The target is a thioredoxin, a small redox protein, from finger millet (Eleusine coracana subsp. coracana). The binder is a helical minibinder of 74 residues.

Target sequence: MLRISFRASVMAAGIADEKKPAVFYYTAVWCGPCRAIAPVISKLSDMYPSIPVYKVDIDMDGLGSKLGPLKIFSVPTFHFYHKGEKASEVVGADVKKLEAAMENLHK

Starting binder: ETEKEIRKKFKKDLKKLYKDFKKVVKKNKGNEDKIYKAIAKMRKKVKKLAGGNPKKMGVLHNEYVKMIKDVKSQ

Here is the predicted structure of the unmutated complex.
Amino acid sequence: MLRISFRASVMAAGIADEKKPAVFYYTAVWCGPCRAIAPVISKLSDMYPSIPVYKVDIDMDGLGSKLGPLKIFSVPTFHFYHKGEKASEVVGADVKKLEAAMENLHK
Amino acid sequence: ETEKEIRKKFKKDLKKLYKDFKKVVKKNKGNEDKIYKAIAKMRKKVKKLAGGNPKKMGVLHNEYVKMIKDVKSQ
């Protein structure tokens, strides 16, 4: 399930208590590669409905101070959470790595 | 303004960013913390050059990503 939420950074901290898998997808409106990968993200979200995919616009108010601590230096960036911890990441619009990371998270 | 015109406009700035970044990476091989700090500094400069213009930000960000990839491949 794909959701747009500036709350994703706050929810990432809260997800640690739920032990549920989740994906945080960091993007921006000016990001060409982000627009190119969007259909793949939508497809993967539909294939794995038990894994929420939170779309986070890095330019939304209140996120600026959190990007450094989260080590988000480019878009698109994907953080994959498993059992409340970041299990892996994909930096860039790498379809094969995205597909593998989703499959691994689902297992 | 086209992507080519934006790249041409900022060509000198981008060359300096790349040169400075390469120097820091070469000096600090194996020190990921210092390399991450250099990336953060470069991103801040890219954002300042874009001046809040989304089209400029998109073009400059793509060039910045290319610089990171190029240096990592060496």

The site includes the target's loop residues Trp30, Ile58, Asp59, Phe73 and Ser74, and a helical stretch from Gly64 to Pro69. All structures and binding outcomes here are computed predictions, not measurements. Each design alters the binder and is compared with the reference, the best design so far, which is initially the starting binder.

## Design 1

Problem: Tyr36, in the binder's second helix, packs against the target's Phe73. How would Y36N change predicted engagement with the target?

Solution: It strengthens engagement. Asn36 still touches Phe73, and the binder's Arg43 now reaches the target's Leu67. The smaller side chain may let the helix settle closer. Y36N enters the reference.

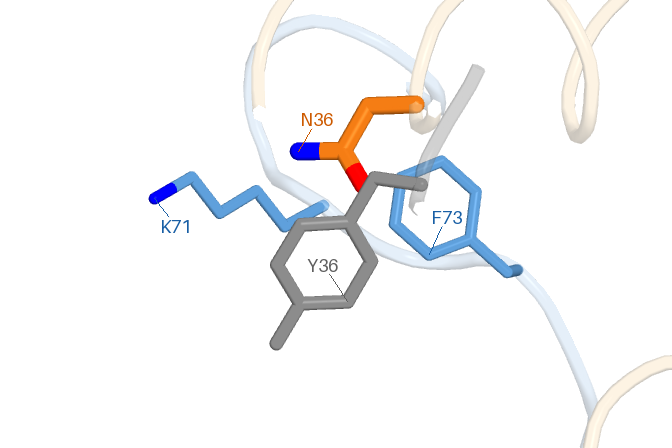
Y36N beside the target's Lys71 and Phe73, with the old side chain gray, the new one orange and target residues blue. Dashes in these pictures mark polar contacts in a single prediction; only those that persist from model to model count as bonds in the text.

## Design 2

Problem: Pro54, in the binder's third helix, grazes the target's Trp30. Would the P54I variant be a stronger or weaker candidate for binding?

Solution: Much weaker, the model suggests, with no reliable pose. Proline's compact, rigid ring may shape the start of this helix.

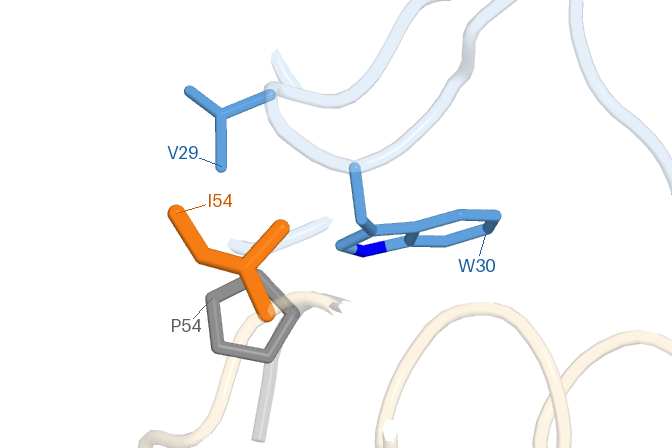
P54I near the target's Val29 and Trp30.

## Design 3

Problem: Ile39, in the second helix, rests against the target's Phe73. Assess whether I39L damages predicted binding.

Solution: It does, severely, and the binder's placement becomes uncertain. Leucine is equally hydrophobic but branches differently, so shape probably matters.

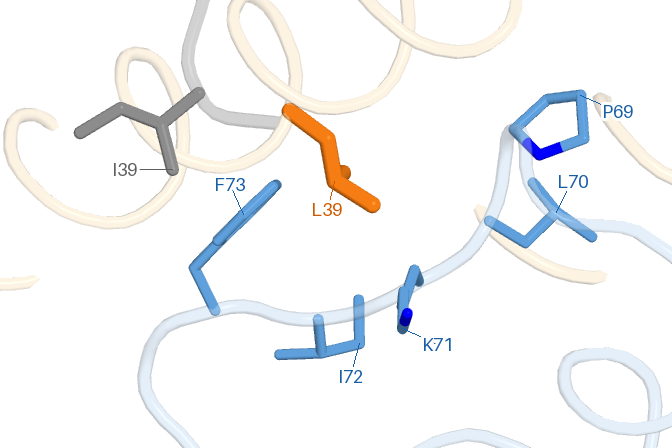
I39L beside target residues Pro69 to Phe73.

## Design 4

Problem: Asn36 touches the target's Phe73, and Gly58 brushes its Trp30. His61 packs against the target's Trp30, Ser74 and Val75, hydrogen bonding to Val75's backbone. Do N36E, G58D and H61E together give better predicted affinity than the reference has?

Solution: No, far poorer, with no dependable complex. Burying acidic groups against a largely nonpolar surface could be costly, but no single substitution can be blamed.

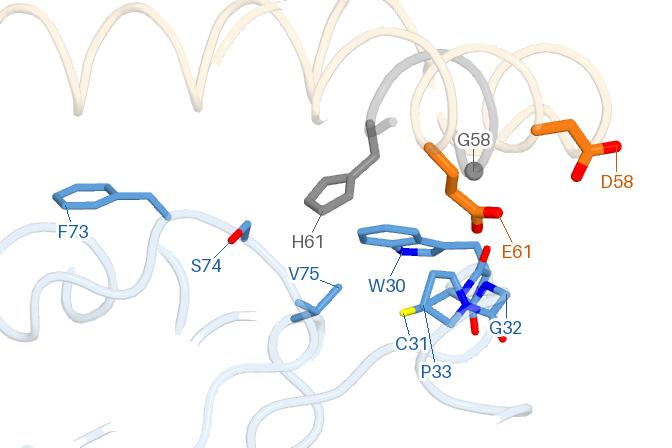
H61E and G58D, overlaid on the earlier pose, near the target's Trp30, Phe73, Ser74 and Val75.

## Design 5

Problem: Tyr64, in the third helix, packs against the target's Phe73 and hydrogen bonds to its backbone. How would Y64H change modelled engagement?

Solution: It weakens engagement sharply, leaving the pose unresolved. Histidine is shorter and may be unable to reproduce those interactions.

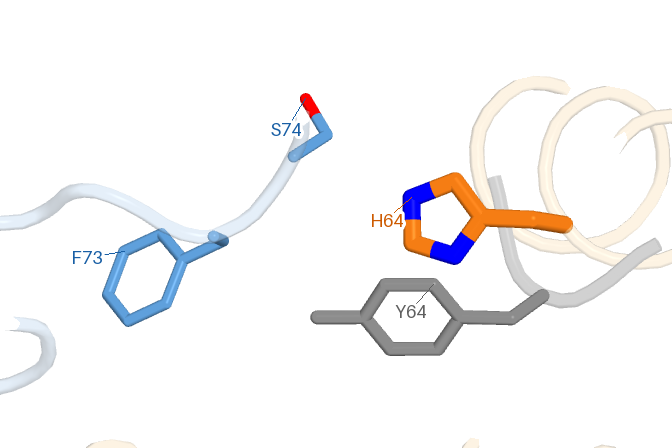
Y64H, overlaid on the earlier pose, beside the target's Phe73 and Ser74.

## Design 6

Problem: His61 contacts the target's Trp30, Ser74 and Val75. Would a variant with H61V alone be a stronger or weaker candidate?

Solution: Far weaker, by prediction, and it does not dock convincingly. Valine lacks histidine's flat ring and hydrogen-bonding nitrogens, either of which may matter.

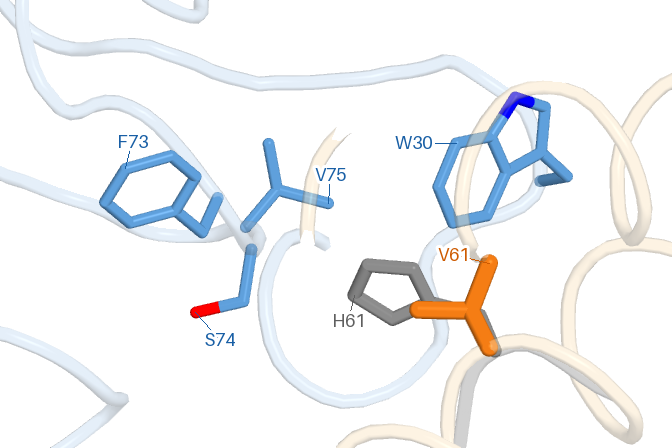
H61V, overlaid on the earlier pose, among the target's Trp30, Ser74 and Val75.

## Design 7

Problem: Arg43, in the second helix, lies against the target's Leu67 and hydrogen bonds to the backbone of its Ile72. Assess whether R43Q damages computed binding.

Solution: It does; binding suffers and the pose is uncertain. Glutamine can hydrogen bond, but arginine's reach or charge seems important.

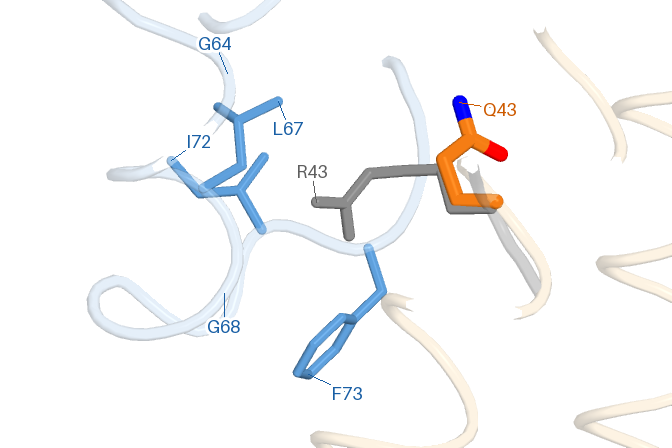
R43Q, overlaid on the earlier pose, near the target's Leu67 and Ile72.

## Design 8

Problem: Val65, in the third helix, only skims the target's Ser74. Does V65Y give better predicted affinity than the reference has?

Solution: Yes, better affinity. Tyr65 packs against both Phe73 and Ser74 of the target, probably covering surface that valine cannot reach. V65Y joins Y36N in the reference, where several other contacts also shift.

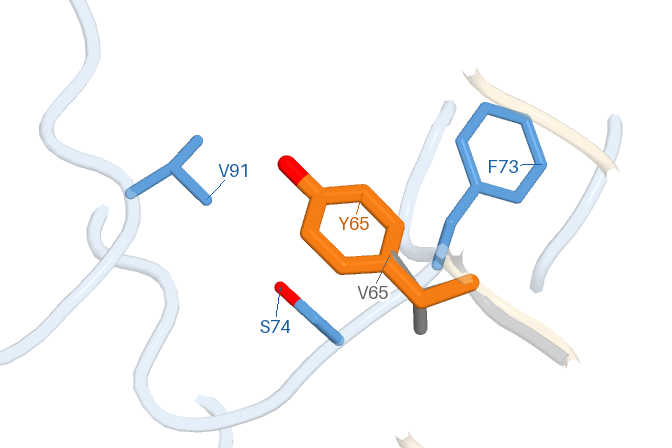
V65Y, with the old binder overlaid on the new pose, near the target's Phe73, Ser74 and Val91.

## Design 9

Problem: Ile39 meets the target's Phe73, while the binder's Lys37 and Lys56 make no lasting target contact. How would K37A, I39Y and K56Y together change predicted engagement?

Solution: They weaken it greatly, and no credible pose emerges. The combination removes positive charge and adds bulk, but its effects cannot be separated.

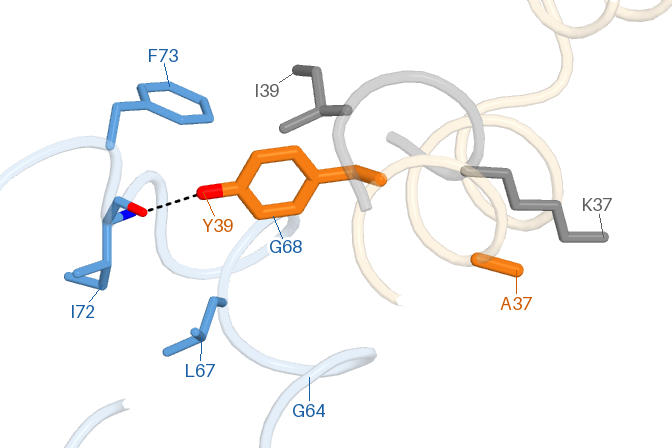
I39Y and K37A, with the target's Leu67, Gly68 and Phe73.

## Design 10

Problem: Gly58, in the third helix, lightly touches the target's Trp30. Would the G58A variant be a stronger or weaker candidate?

Solution: Weaker, the model suggests. Ala58 still only grazes Trp30, and the binder's Arg43 gains a hydrogen bond to the backbone of the target's Ile58. These contacts do not explain the decline.

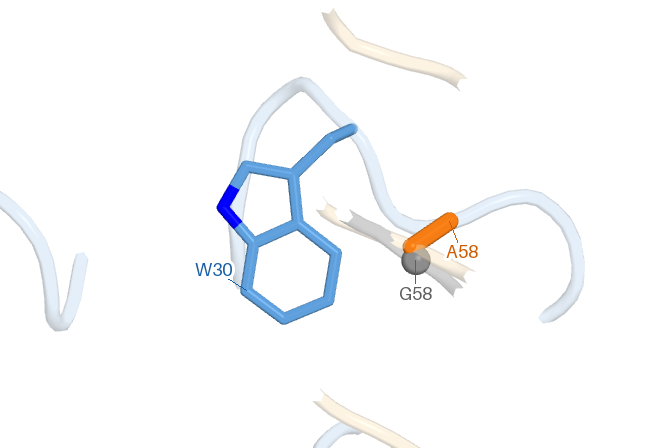
G58A beside the target's Trp30.

## Design 11

Problem: Ile68, in the third helix, packs against the target's Phe73. Assess whether I68V damages predicted binding.

Solution: It does, badly. Val68 keeps the contact, but losing a methylene group may loosen a close fit.

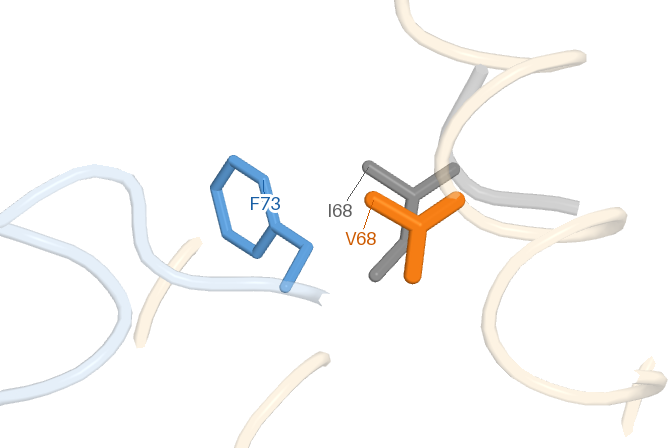
I68V against the target's Phe73.

## Design 12

Problem: Does I68F, enlarging that same neighbor of the target's Phe73, give better modelled affinity than the reference has?

Solution: No, much poorer. Phe68 still touches Phe73. The binder's His61 gains contact with the target's Ser74, and Tyr64 hydrogen bonds to Phe73's backbone. However, Arg43 loses its salt bridge to the target's Asp59, and Lys72 leaves Phe73. The larger ring may displace the binder; isoleucine seems the best fit tried.

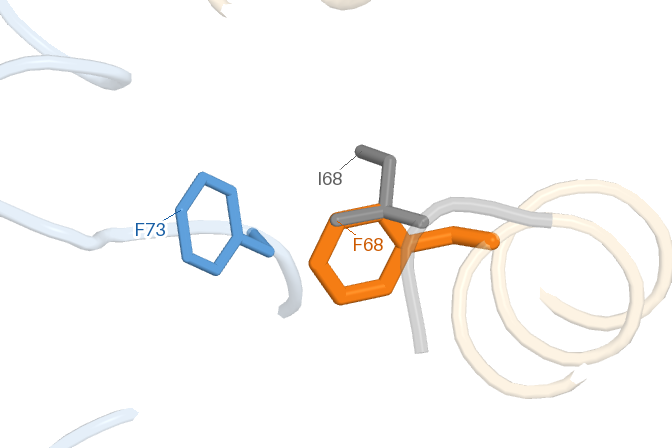
I68F against the target's Phe73.

## Design 13

Problem: In the current reference, Asn36 contacts the target's Gly68 and Pro69, and His61 its Trp30. Arg43 packs against the target's Ile58 and Leu67 and forms a salt bridge with its Asp59. How would N36Y, R43T and H61V together change predicted engagement?

Solution: They weaken it drastically, leaving no trustworthy pose. This fits earlier setbacks from replacing Arg43 or His61, though individual contributions are unknown.

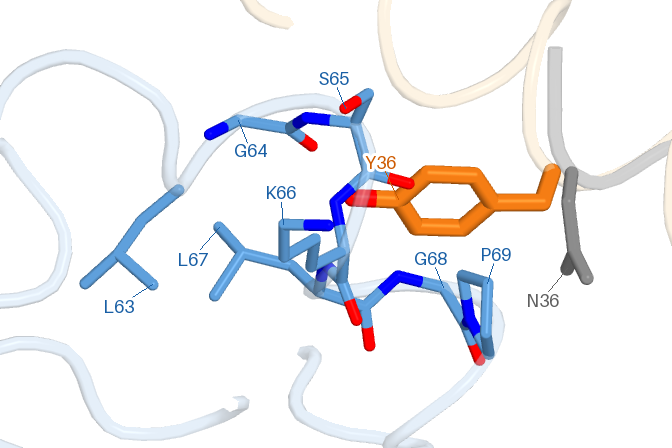
N36Y, overlaid on the earlier pose, beside target residues Leu63 to Pro69.

## Design 14

Problem: Asn36 meets the target's Gly68 and Pro69, while Ile39 and Lys72 touch its Phe73. Would a variant with N36L, I39L and K72W be a stronger or weaker candidate?

Solution: Far weaker, by prediction, with no settled placement. I39L was harmful alone and may contribute; the other substitutions cannot be judged separately.

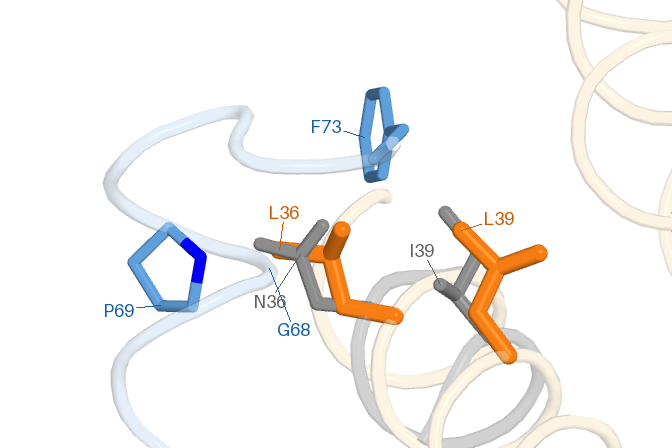
N36L and I39L near the target's Gly68, Pro69 and Phe73.

## Design 15

Problem: Lys47, in the second helix, forms a salt bridge with the target's Asp59. Assess whether K47E damages computed binding.

Solution: It does, heavily, and the complex becomes uncertain. Reversing the charge probably turns attraction into repulsion.

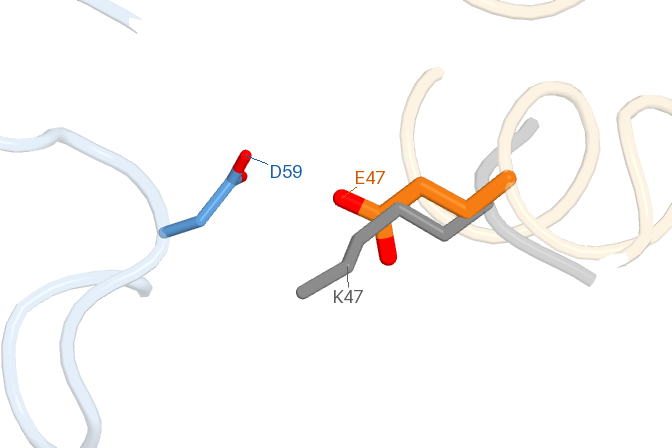
K47E near the target's Asp59.

## Design 16

Problem: Pro54 now packs against the target's Trp30. Does P54Y give better predicted affinity than the reference has?

Solution: No, far poorer, without a convincing pose. Like isoleucine, tyrosine is bulkier than proline and lacks its backbone constraint; either difference could be responsible.

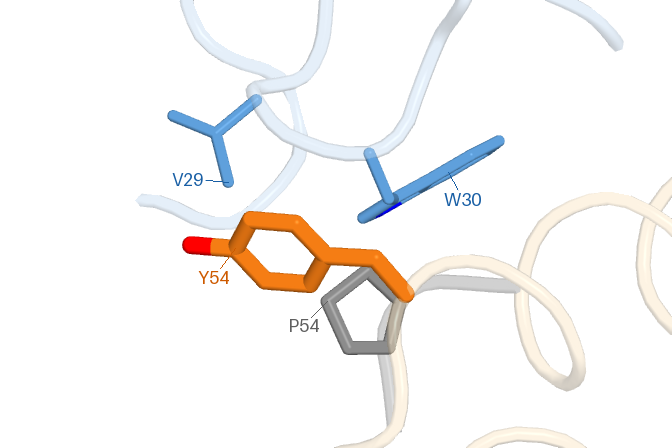
P54Y near the target's Val29 and Trp30.

## Design 17

Problem: Lys47 pairs with the target's Asp59. How would K47S, which introduces a small neutral residue, change modelled engagement?

Solution: It weakens engagement greatly, and the pose is unreliable. Serine adds no repulsion, so the salt bridge itself appears valuable.

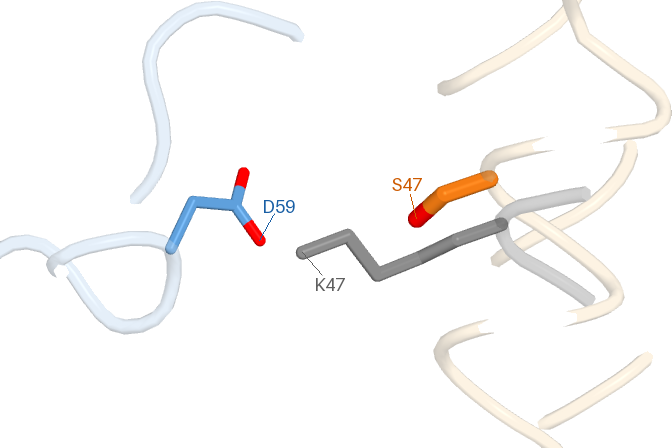
K47S near the target's Asp59.

## Design 18

Problem: Lys29, in a binder loop, has no stable target contact. Ile39 packs against the target's Phe73, and Gly58 brushes its Trp30. Would a variant with K29R, I39Y and G58A be a stronger or weaker candidate?

Solution: Stronger, the model suggests. Tyr39 packs against Phe73, Ala58 grazes Trp30, Arg29 makes no lasting contact, and the binder's Lys72 leaves Phe73. Aromatic packing may help, but no substitution can take sole credit: G58A hurt alone, and I39Y fared badly with other partners. All three enter the reference.

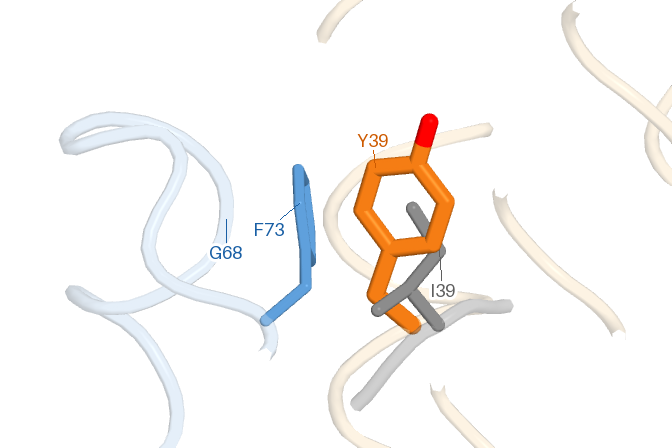
I39Y near the target's Gly68 and Phe73.

## Design 19

Problem: Asn36 rests against the target's Gly68 and Pro69. Assess whether N36D damages predicted binding.

Solution: It does, severely, with no well-defined pose. Aspartate is nearly the same shape as asparagine, so its negative charge or the loss of a hydrogen-bond donor is the likely cause.

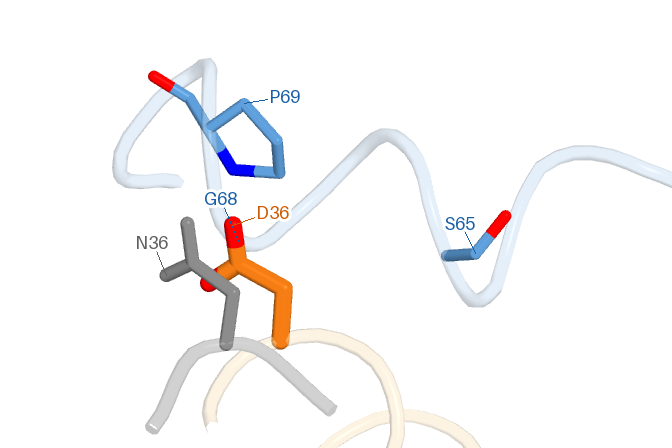
N36D near the target's Ser65, Gly68 and Pro69.

## What the predictions favor

The best overall is design 18, carrying K29R, Y36N, I39Y, G58A and V65Y. It is predicted to bind far better than the starting binder, and its interface is modelled with confidence.

Final binder: ETEKEIRKKFKKDLKKLYKDFKKVVKKNRGNEDKINKAYAKMRKKVKKLAGGNPKKMAVLHNEYYKMIKDVKSQ

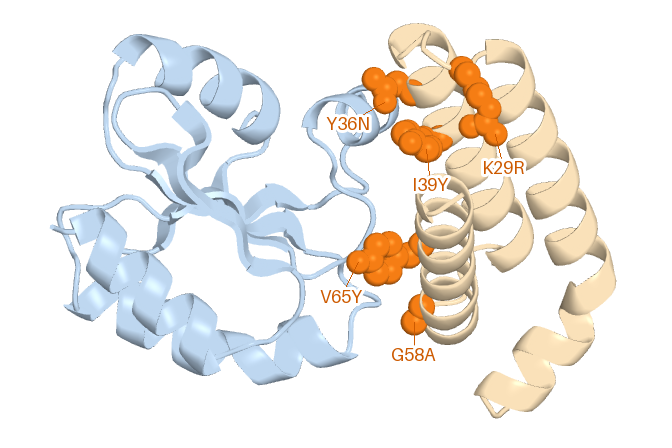
The final complex, with the target pale blue, the binder pale orange and side chains that differ from the start as orange spheres.

Around the target's Phe73, the predictions favor closely fitted aromatic and hydrophobic side chains: the binder's Tyr39, Tyr65 and Ile68. Tyr39 is supported only in combination with K29R and G58A. Tyr64 also seems worth keeping, although it is not among the final contacts.

At the target's Trp30, they favor the binder's Pro54 and His61, alongside Met57, which is never varied. The target's Asp59 calls for long, positively charged partners, the binder's Arg43 and Lys47, with Arg43 also packing against the target's Ile58 and Leu67 and hydrogen bonding to Ile58's backbone. Against the target's Gly68 and Pro69, a small neutral amide, Asn36, does best.

In the binder, the predictions argue against an acid at position 36, losing the positive charge at 43 or 47, replacing Pro54 or His61, leucine at 39, and either shrinking or enlarging Ile68.